# Mutating a minibinder against a MerR family DNA-binding protein

The target was a MerR family DNA-binding protein from Ruegeria.

Target sequence: MIAIGEASRQSEVGIETICYYEREGIVPLPALALNNRRRYSASDVGRLRFLKKCRDLGFPLSDAKALLELSEGSAEDCRQVKELAEAHIASVRSKIDELRRLE

Starting minibinder: PPMTFRELVERLRRRVEAAAGSPDGGLVMLTAVLDLIAFLVTNPDASPEDRRLFDEFIEWAGRVQRRRRQ

This is the structural model for those sequences.
């Protein structure tokens, strides 16, 4: 279990963003130590790193949250991951094509 | 030399298999899917074979996930 500063460093997610994700229910609230400080497990850090990667790829936060929730899901949830991934790839390619026309 | 998409798929398949018994196996699998998406997004000349390999990876991952839940 680690403190929020180390979780921020390991995930490359800023402390204020971690707190935002927790307030908005995007990630679960972390465990609290006896002194009421937030403690983060390896799984908690993994979720933050996953969200960081989604945002770096240009996924809207709502899509990133949906993908995270599918990590615990059924085989049908994996089809949903594929559908979201394909839609995102198509969207990015369309934007690249649009930018090329403006040159 | 830069890794091909086939080589990346094979590496990630091994990683997902290694994590299949762990509590984080689902996150490992989704992270692998994102790595494949990143490759496809940054390589606009992705071949039909690359897309077939991606589809096959997703179908395989679904079978792995179903086994974990049983």
């Amino acid at each position: 279990m680690i403190a929020i500063g180390e979780a921020s460093r390991q995930s490359e997610v800023g402390i204020e963003t971690i707190c935002y994700y927790e307030r908005e229910g995007i990630v679960p609230l972390p465990a609290l130590a006896l002194n009421n400080r937030r403690r983060y497990s390896a799984s908690d850090v993994g979720r933050l790193r996953f969200l960081k990667k989604c945002r770096d790829l240009g996924f809207p936060l709502s899509d990133a949250k949906a993908l995270l929730e599918l990590s615990e899901g059924s085989a049908e949830d994996c089809r949903q991951v594929k559908e979201l991934a394909e839609a995102h790839i198509a969207s990015v390619r369309s934007k690249i094509d649009e930018l090329r026309r403006l040159e | 030399p830069p890794m091909t998409f086939r080589e990346l798929v094979e590496r990630l398949r091994r990683r997902v298999e290694a994590a299949a018994g762990s509590p984080d196996g689902g996150l490992v699998m989704l992270t692998a899917v994102l790595d494949l998406i990143a490759f496809l997004v940054t390589n606009p000349d992705a071949s039909p074979e690359d897309r077939r390999l991606f589809d096959e990876f997703i179908e395989w991952a679904g079978r792995v996930q179903r086994r974990r839940r049983q």

Every structure and binding outcome here was computed, and none was checked by experiment.

## Step 1: p.Asp35Tyr + p.Arg51Tyr

With p.Asp35Tyr + p.Arg51Tyr, binding was likely to be poorer than for the starting design, which remained the baseline. Aromatic rings replaced charged side chains on the binder's second and third helices. Neither design could be placed reliably on the target, so contacts offered no explanation.

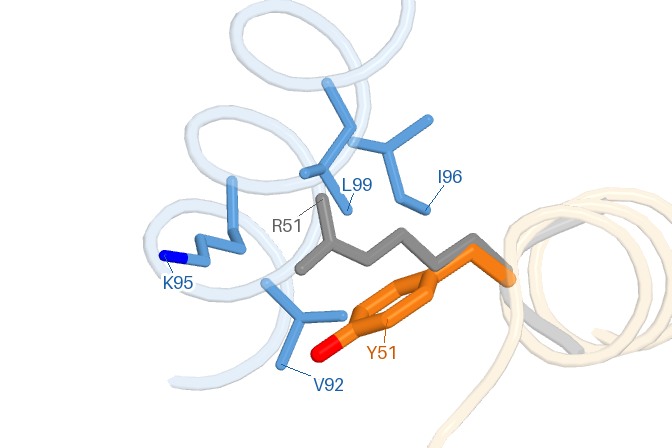
The p.Arg51Tyr site with the old binder overlaid on the new pose, showing the old side chain in gray, the new in orange and target residues Val92, Lys95, Ile96 and Leu99 in blue. Dashes in these pictures mark polar contacts in a single prediction; the discussion ignores those that don't recur across predictions.

## Step 2: p.Gln65Asn

Under p.Gln65Asn, predicted binding was preserved. The shorter amide, on the third helix, only grazed the target's Ser74 and Glu76, apparently too lightly to matter. The baseline stood.

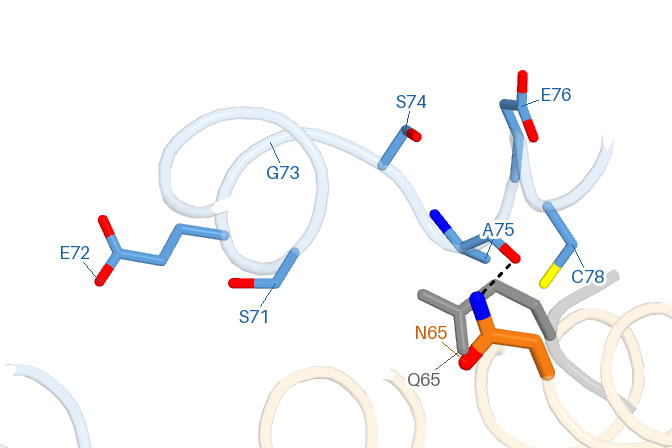
The p.Gln65Asn site with the target's Ser71 to Glu76 stretch and Cys78.

## Step 3: p.Leu40Tyr

In the p.Leu40Tyr variant, the modelled association was about as strong as the baseline's. A larger, more polar side chain on the second helix left the binder's placement uncertain, and it was not kept.

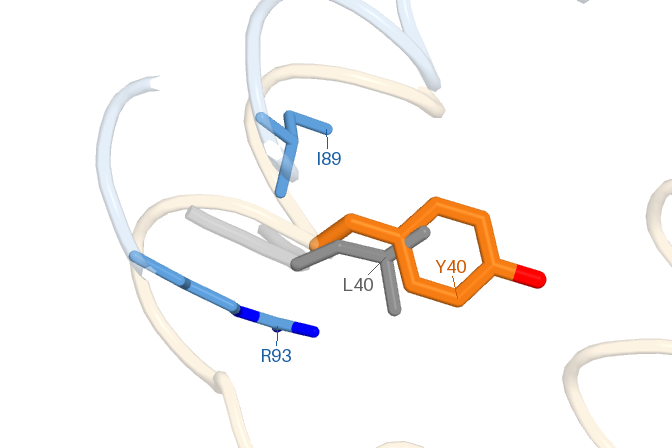
The p.Leu40Tyr site with target residues Ile89 and Arg93.

## Step 4: p.Gly62Asp

The p.Gly62Asp mutation was predicted to be binding-neutral. It put a carboxylate where the third helix had no side chain, but no dependable binding arrangement emerged, and the glycine stayed.

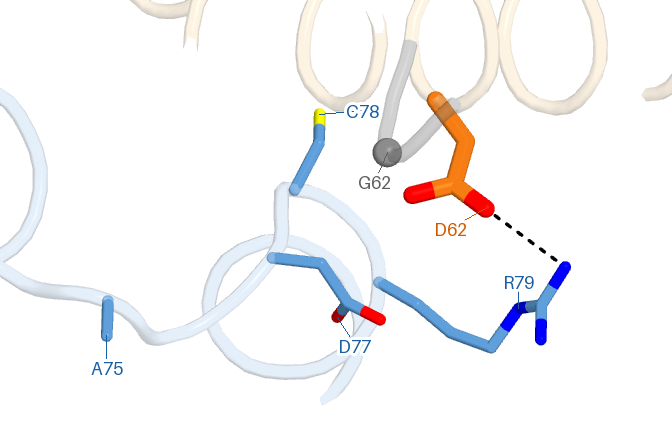
The p.Gly62Asp site with target residues Ala75, Asp77, Cys78 and Arg79.

## Step 5: p.Ile37Met + p.Arg69Met

The p.Ile37Met + p.Arg69Met variant was expected to keep roughly the baseline's affinity. Flexible methionines replaced a branched side chain on the second helix and a positive charge on the third. The binder still had no settled position, and neither mutation was retained.

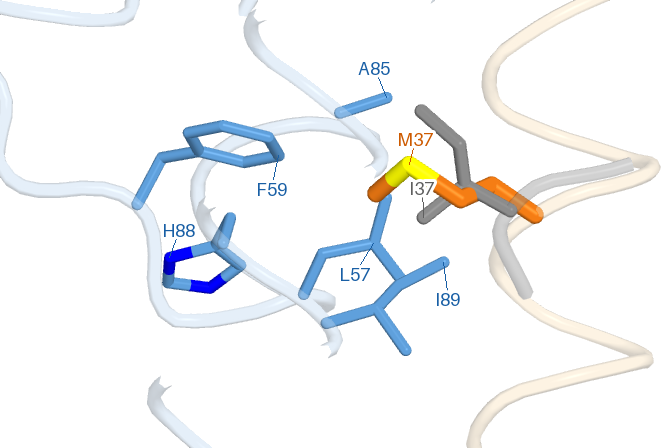
The p.Ile37Met site with target residues Leu57, Phe59, Ala85, His88 and Ile89.

## Step 6: p.Leu34Tyr

For predicted binding, p.Leu34Tyr was detrimental, and it was dropped. It introduced a ring and a hydroxyl on the second helix. With the complex uncertain both before and after, the decline could not be traced to any contact.

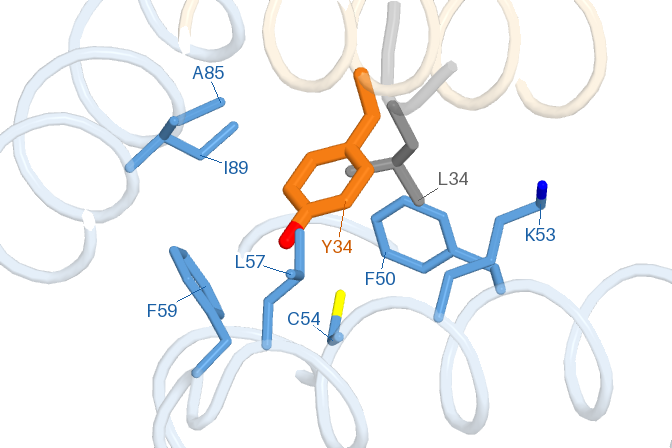
The p.Leu34Tyr site with target residues including Phe50, Cys54, Leu57 and Phe59.

## Step 7: p.Ile58Val

With p.Ile58Val, binding was likely to be comparable. The valine, one carbon smaller, rested against the target's Cys78 and Lys82 from the binder's third helix. These contacts brought no clear advantage, so the isoleucine remained.

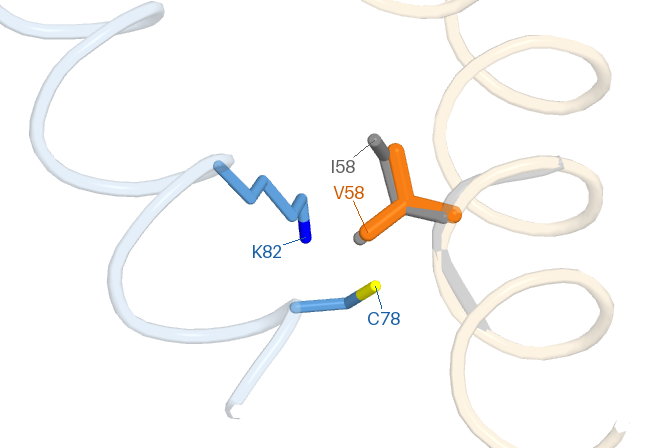
The p.Ile58Val site with target residues Cys78 and Lys82.

## Step 8: p.Leu34Phe

Under p.Leu34Phe, computed binding held steady, and the baseline was unchanged. The ring settled among the target's Phe50, Cys54, Leu57, Phe59 and Leu67, a distinctly hydrophobic patch. Tyrosine had fared worse here and differs only by a hydroxyl, which suggested that the patch tolerated bulk more readily than polarity.

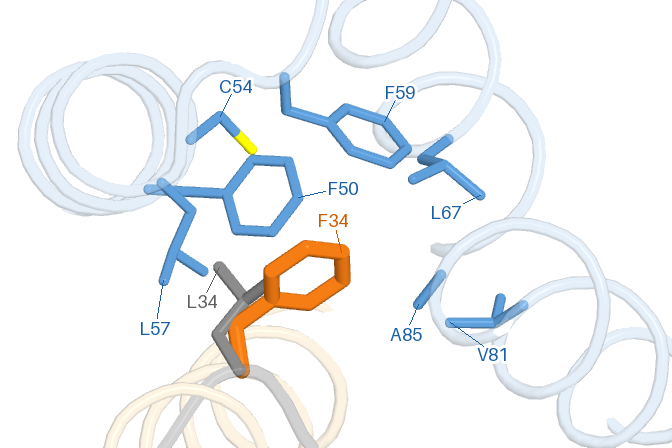
The p.Leu34Phe site with target residues including Phe50, Cys54, Leu57, Phe59 and Leu67.

## Step 9: p.Thr31Asp

In the p.Thr31Asp variant, the predicted association was far stronger than the baseline's. The threonine design had never docked convincingly, whereas the new aspartate on the second helix lay against the target's Lys53 and formed a salt bridge with it. Pairing charges at the rim of the hydrophobic patch plausibly helped fix the helix in one orientation. This variant became the baseline.

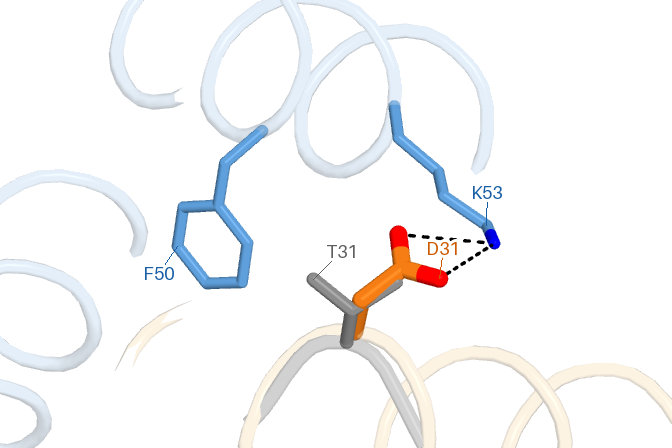
The p.Thr31Asp site with target residues Phe50 and Lys53.

## Step 10: p.Val41Leu + p.Phe54Leu

Together, p.Val41Leu + p.Phe54Leu were a predicted gain for binding, and both were carried forward. On the second helix, Leu41 met the target's Ile89 and Val92, as valine had. On the third, Leu54 gave up phenylalanine's contact with target Ala85 and only brushed Ile89.

Elsewhere, the binder's Glu59 came to lie against target Lys82, while its Gln65 and Arg69 lost their hydrogen bonds to the backbone of target Ser71 and Glu72, respectively. Lengthening one side chain while shrinking another may have let the helices sit better, but neither mutation could be credited alone.

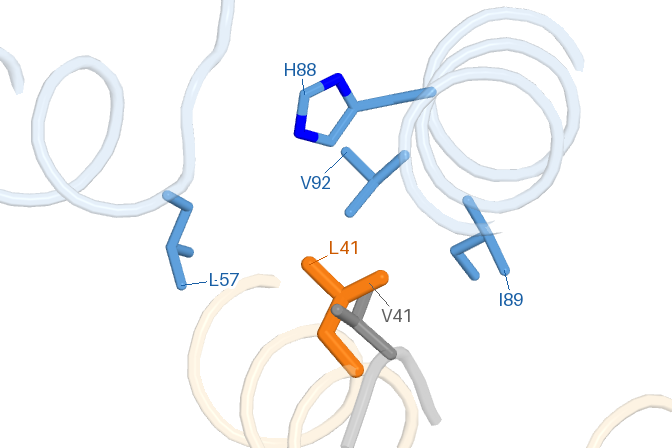
The p.Val41Leu site with target residues Leu57, His88, Ile89 and Val92.

## Step 11: p.Gly26Tyr + p.Asp55Glu

The p.Gly26Tyr + p.Asp55Glu variant was expected to have much the same affinity as the baseline. Gly26, on the second helix, had only skimmed the target's Ser71; tyrosine leaned on Leu70 and hydrogen-bonded to the backbone of Leu67. On the third helix, Glu55 kept aspartate's contact with target Lys82 but sat near the similarly negative Glu86.

The binder's Asp24 also gained a hydrogen bond to target Ser43, and its Leu27 reached Arg47, but its Leu30 pulled away from target Leu70 and Ser71. Gains and losses seemed to cancel, and the pair was set aside.

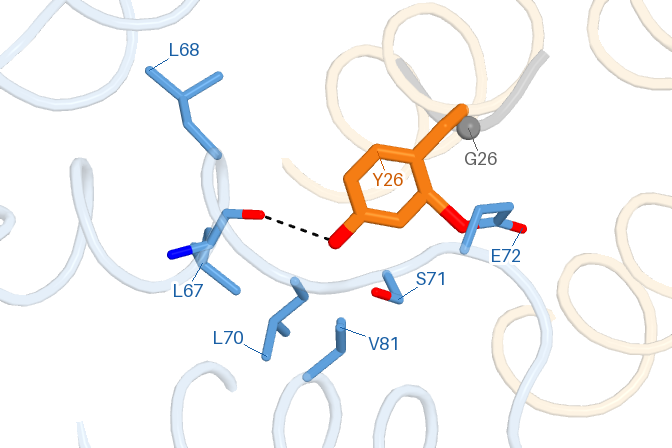
The p.Gly26Tyr site with target residues including Leu67, Leu70 and Ser71.

## Step 12: p.Leu34Gln

For predicted binding, p.Leu34Gln was severely detrimental, and it was discarded. The binder's Leu34 had nestled among the target's Phe50, Lys53, Cys54, Leu57 and Phe59. With glutamine, the binder no longer had a reliable placement at all. Burying an amide without hydrogen-bond partners is costly, so this result, like the tyrosine one, pointed to a pocket that favored nonpolar side chains.

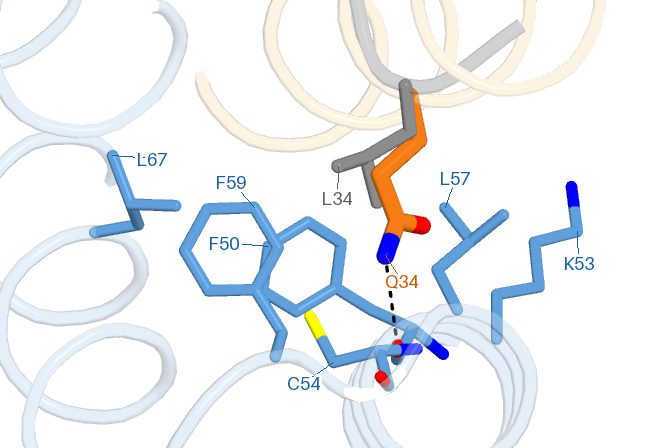
The p.Leu34Gln site with target residues including Phe50, Lys53, Cys54, Leu57 and Phe59.

## Step 13: p.Met29Trp

With p.Met29Trp, binding was likely to be better. Methionine at this second-helix position had made no lasting contact, while tryptophan reached the target's Val81. Its broad, rigid ring probably covered hydrophobic surface that the flexible methionine had missed. The binder's Leu30 lost its hold on target Leu67, and its Ala38 eased off target Leu57, but the variant still became the new baseline.

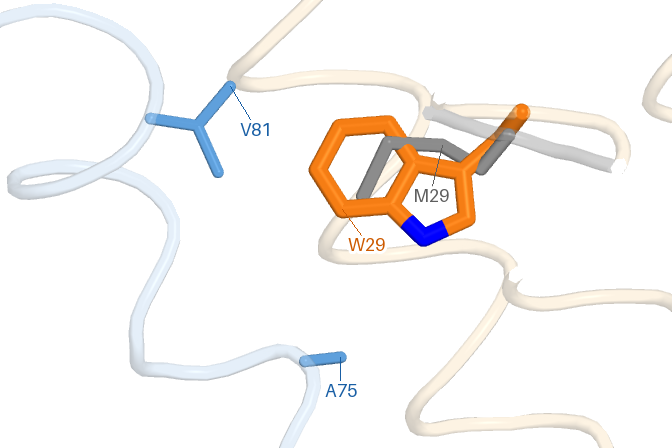
The p.Met29Trp site with target residues Ala75 and Val81.

## Step 14: p.Leu34Met + p.Asp35Glu

Under p.Leu34Met + p.Asp35Glu, modelled binding was impaired, and the baseline stood. Met34 kept all of leucine's partners and added the target's Leu67. Glu35 preserved aspartate's salt bridge with target Lys53, and the binder's Ala38 regained its contact with target Leu57.

The contacts therefore did not account for the decline. Both replacements are more flexible and may have cost more to hold in place, though their effects could not be separated.

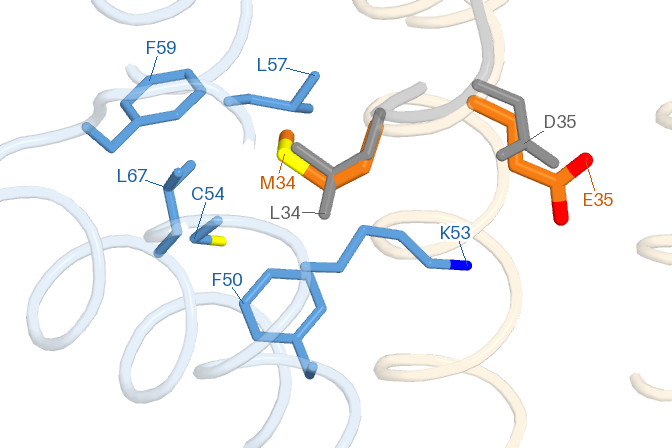
The p.Leu34Met + p.Asp35Glu sites with target residues including Phe50, Lys53, Leu57, Phe59 and Leu67.

## Step 15: p.Leu53Gln

In the p.Leu53Gln variant, the computed association was about as strong as the baseline's. Neither side chain at this third-helix position engaged the target consistently, which probably explained why a polar swap mattered so little. The binder's Arg66 picked up a contact with target Ala75, but the mutation was not adopted.

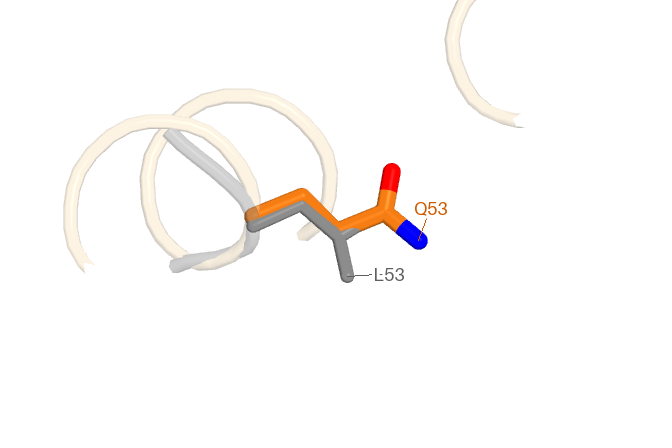
The p.Leu53Gln site, with no target residue near enough to draw.

## Step 16: p.Asp31Asn + p.Ala38Val

The p.Asp31Asn + p.Ala38Val pair was a predicted loss for binding and was left behind. Neutral Asn31 lay against the target's Phe50 and gave up the salt bridge to Lys53. Farther along the second helix, Val38 pressed on target Leu57, which alanine had only grazed. The binder's Ile37 also lost contact with target Phe59, and its Arg51 no longer lay against target Glu86.

The missing charge was a plausible cause, given step 9, but the bulkier valine could also have shifted the helix.

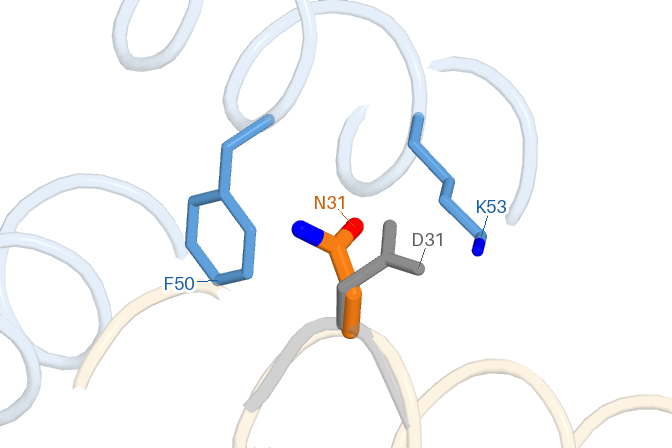
The p.Asp31Asn site with target residues Phe50 and Lys53.

## Step 17: p.Leu27Val

The p.Leu27Val variant was expected to lose affinity, and the leucine was retained. From the second helix, Leu27 had fitted against the target's Gly46, Phe50 and Ser71. Valine only just reached the latter two, and the binder's Ile37 again lost target Phe59. The shorter side chain seemed unable to fill the space, and branching close to the backbone also suits a helix less well.

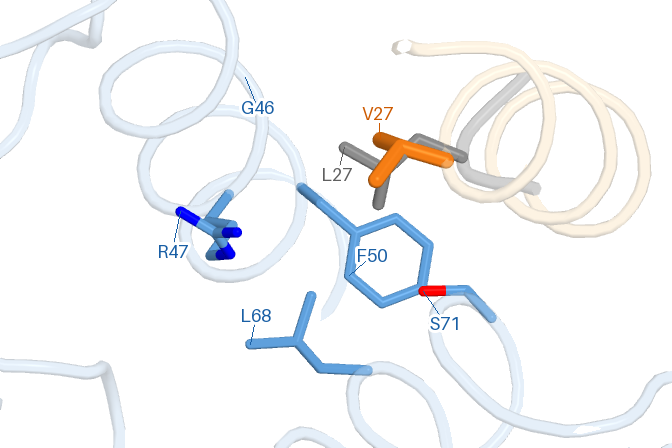
The p.Leu27Val site with target residues including Gly46, Phe50 and Ser71.

## The final design

The best design was the baseline from step 13, carrying p.Met29Trp + p.Thr31Asp + p.Val41Leu + p.Phe54Leu. It was predicted to bind far better than the starting design, through a confidently modelled interface.

Final sequence: PPMTFRELVERLRRRVEAAAGSPDGGLVWLDAVLDLIAFLLTNPDASPEDRRLLDEFIEWAGRVQRRRRQ

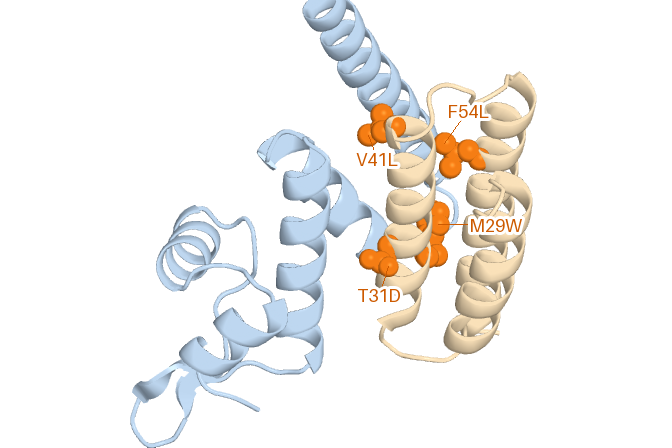
The whole final complex, with the target in pale blue, the binder in pale orange and the side chains that differ from the start as orange spheres.

## What this target wants from a binder

The predictions favored a hydrophobic helix face with negative charge along its edge. At the center, the binder's Leu34 filled the pocket around target Phe50, Cys54, Leu57 and Phe59. Beside it, binder Asp31 and Asp35 both paired with target Lys53, and introducing Asp31 gave the largest predicted gain.

Nonpolar side chains with enough reach extended that face: binder Leu27 and Leu30 near target Phe50 and Ser71, Trp29 on Val81, Ile37 against Phe59, Ala85 and Ile89, and Leu41 on Ile89 and Val92. Leu41 was favored in combination with the binder's Leu54. The third helix added binder Ile58 against target Cys78, Val81 and Lys82, with salt bridges from binder Arg51 to target Glu86 and from binder Glu59 to target Lys82, although neither bridge was tested alone.

The predictions argued against polar groups at binder position 34 and a shorter side chain at 27. They also cautioned, through paired mutations only, against removing the charge at 31 or using more flexible side chains at 34 and 35. Extra contacts alone were no guarantee of better predicted binding.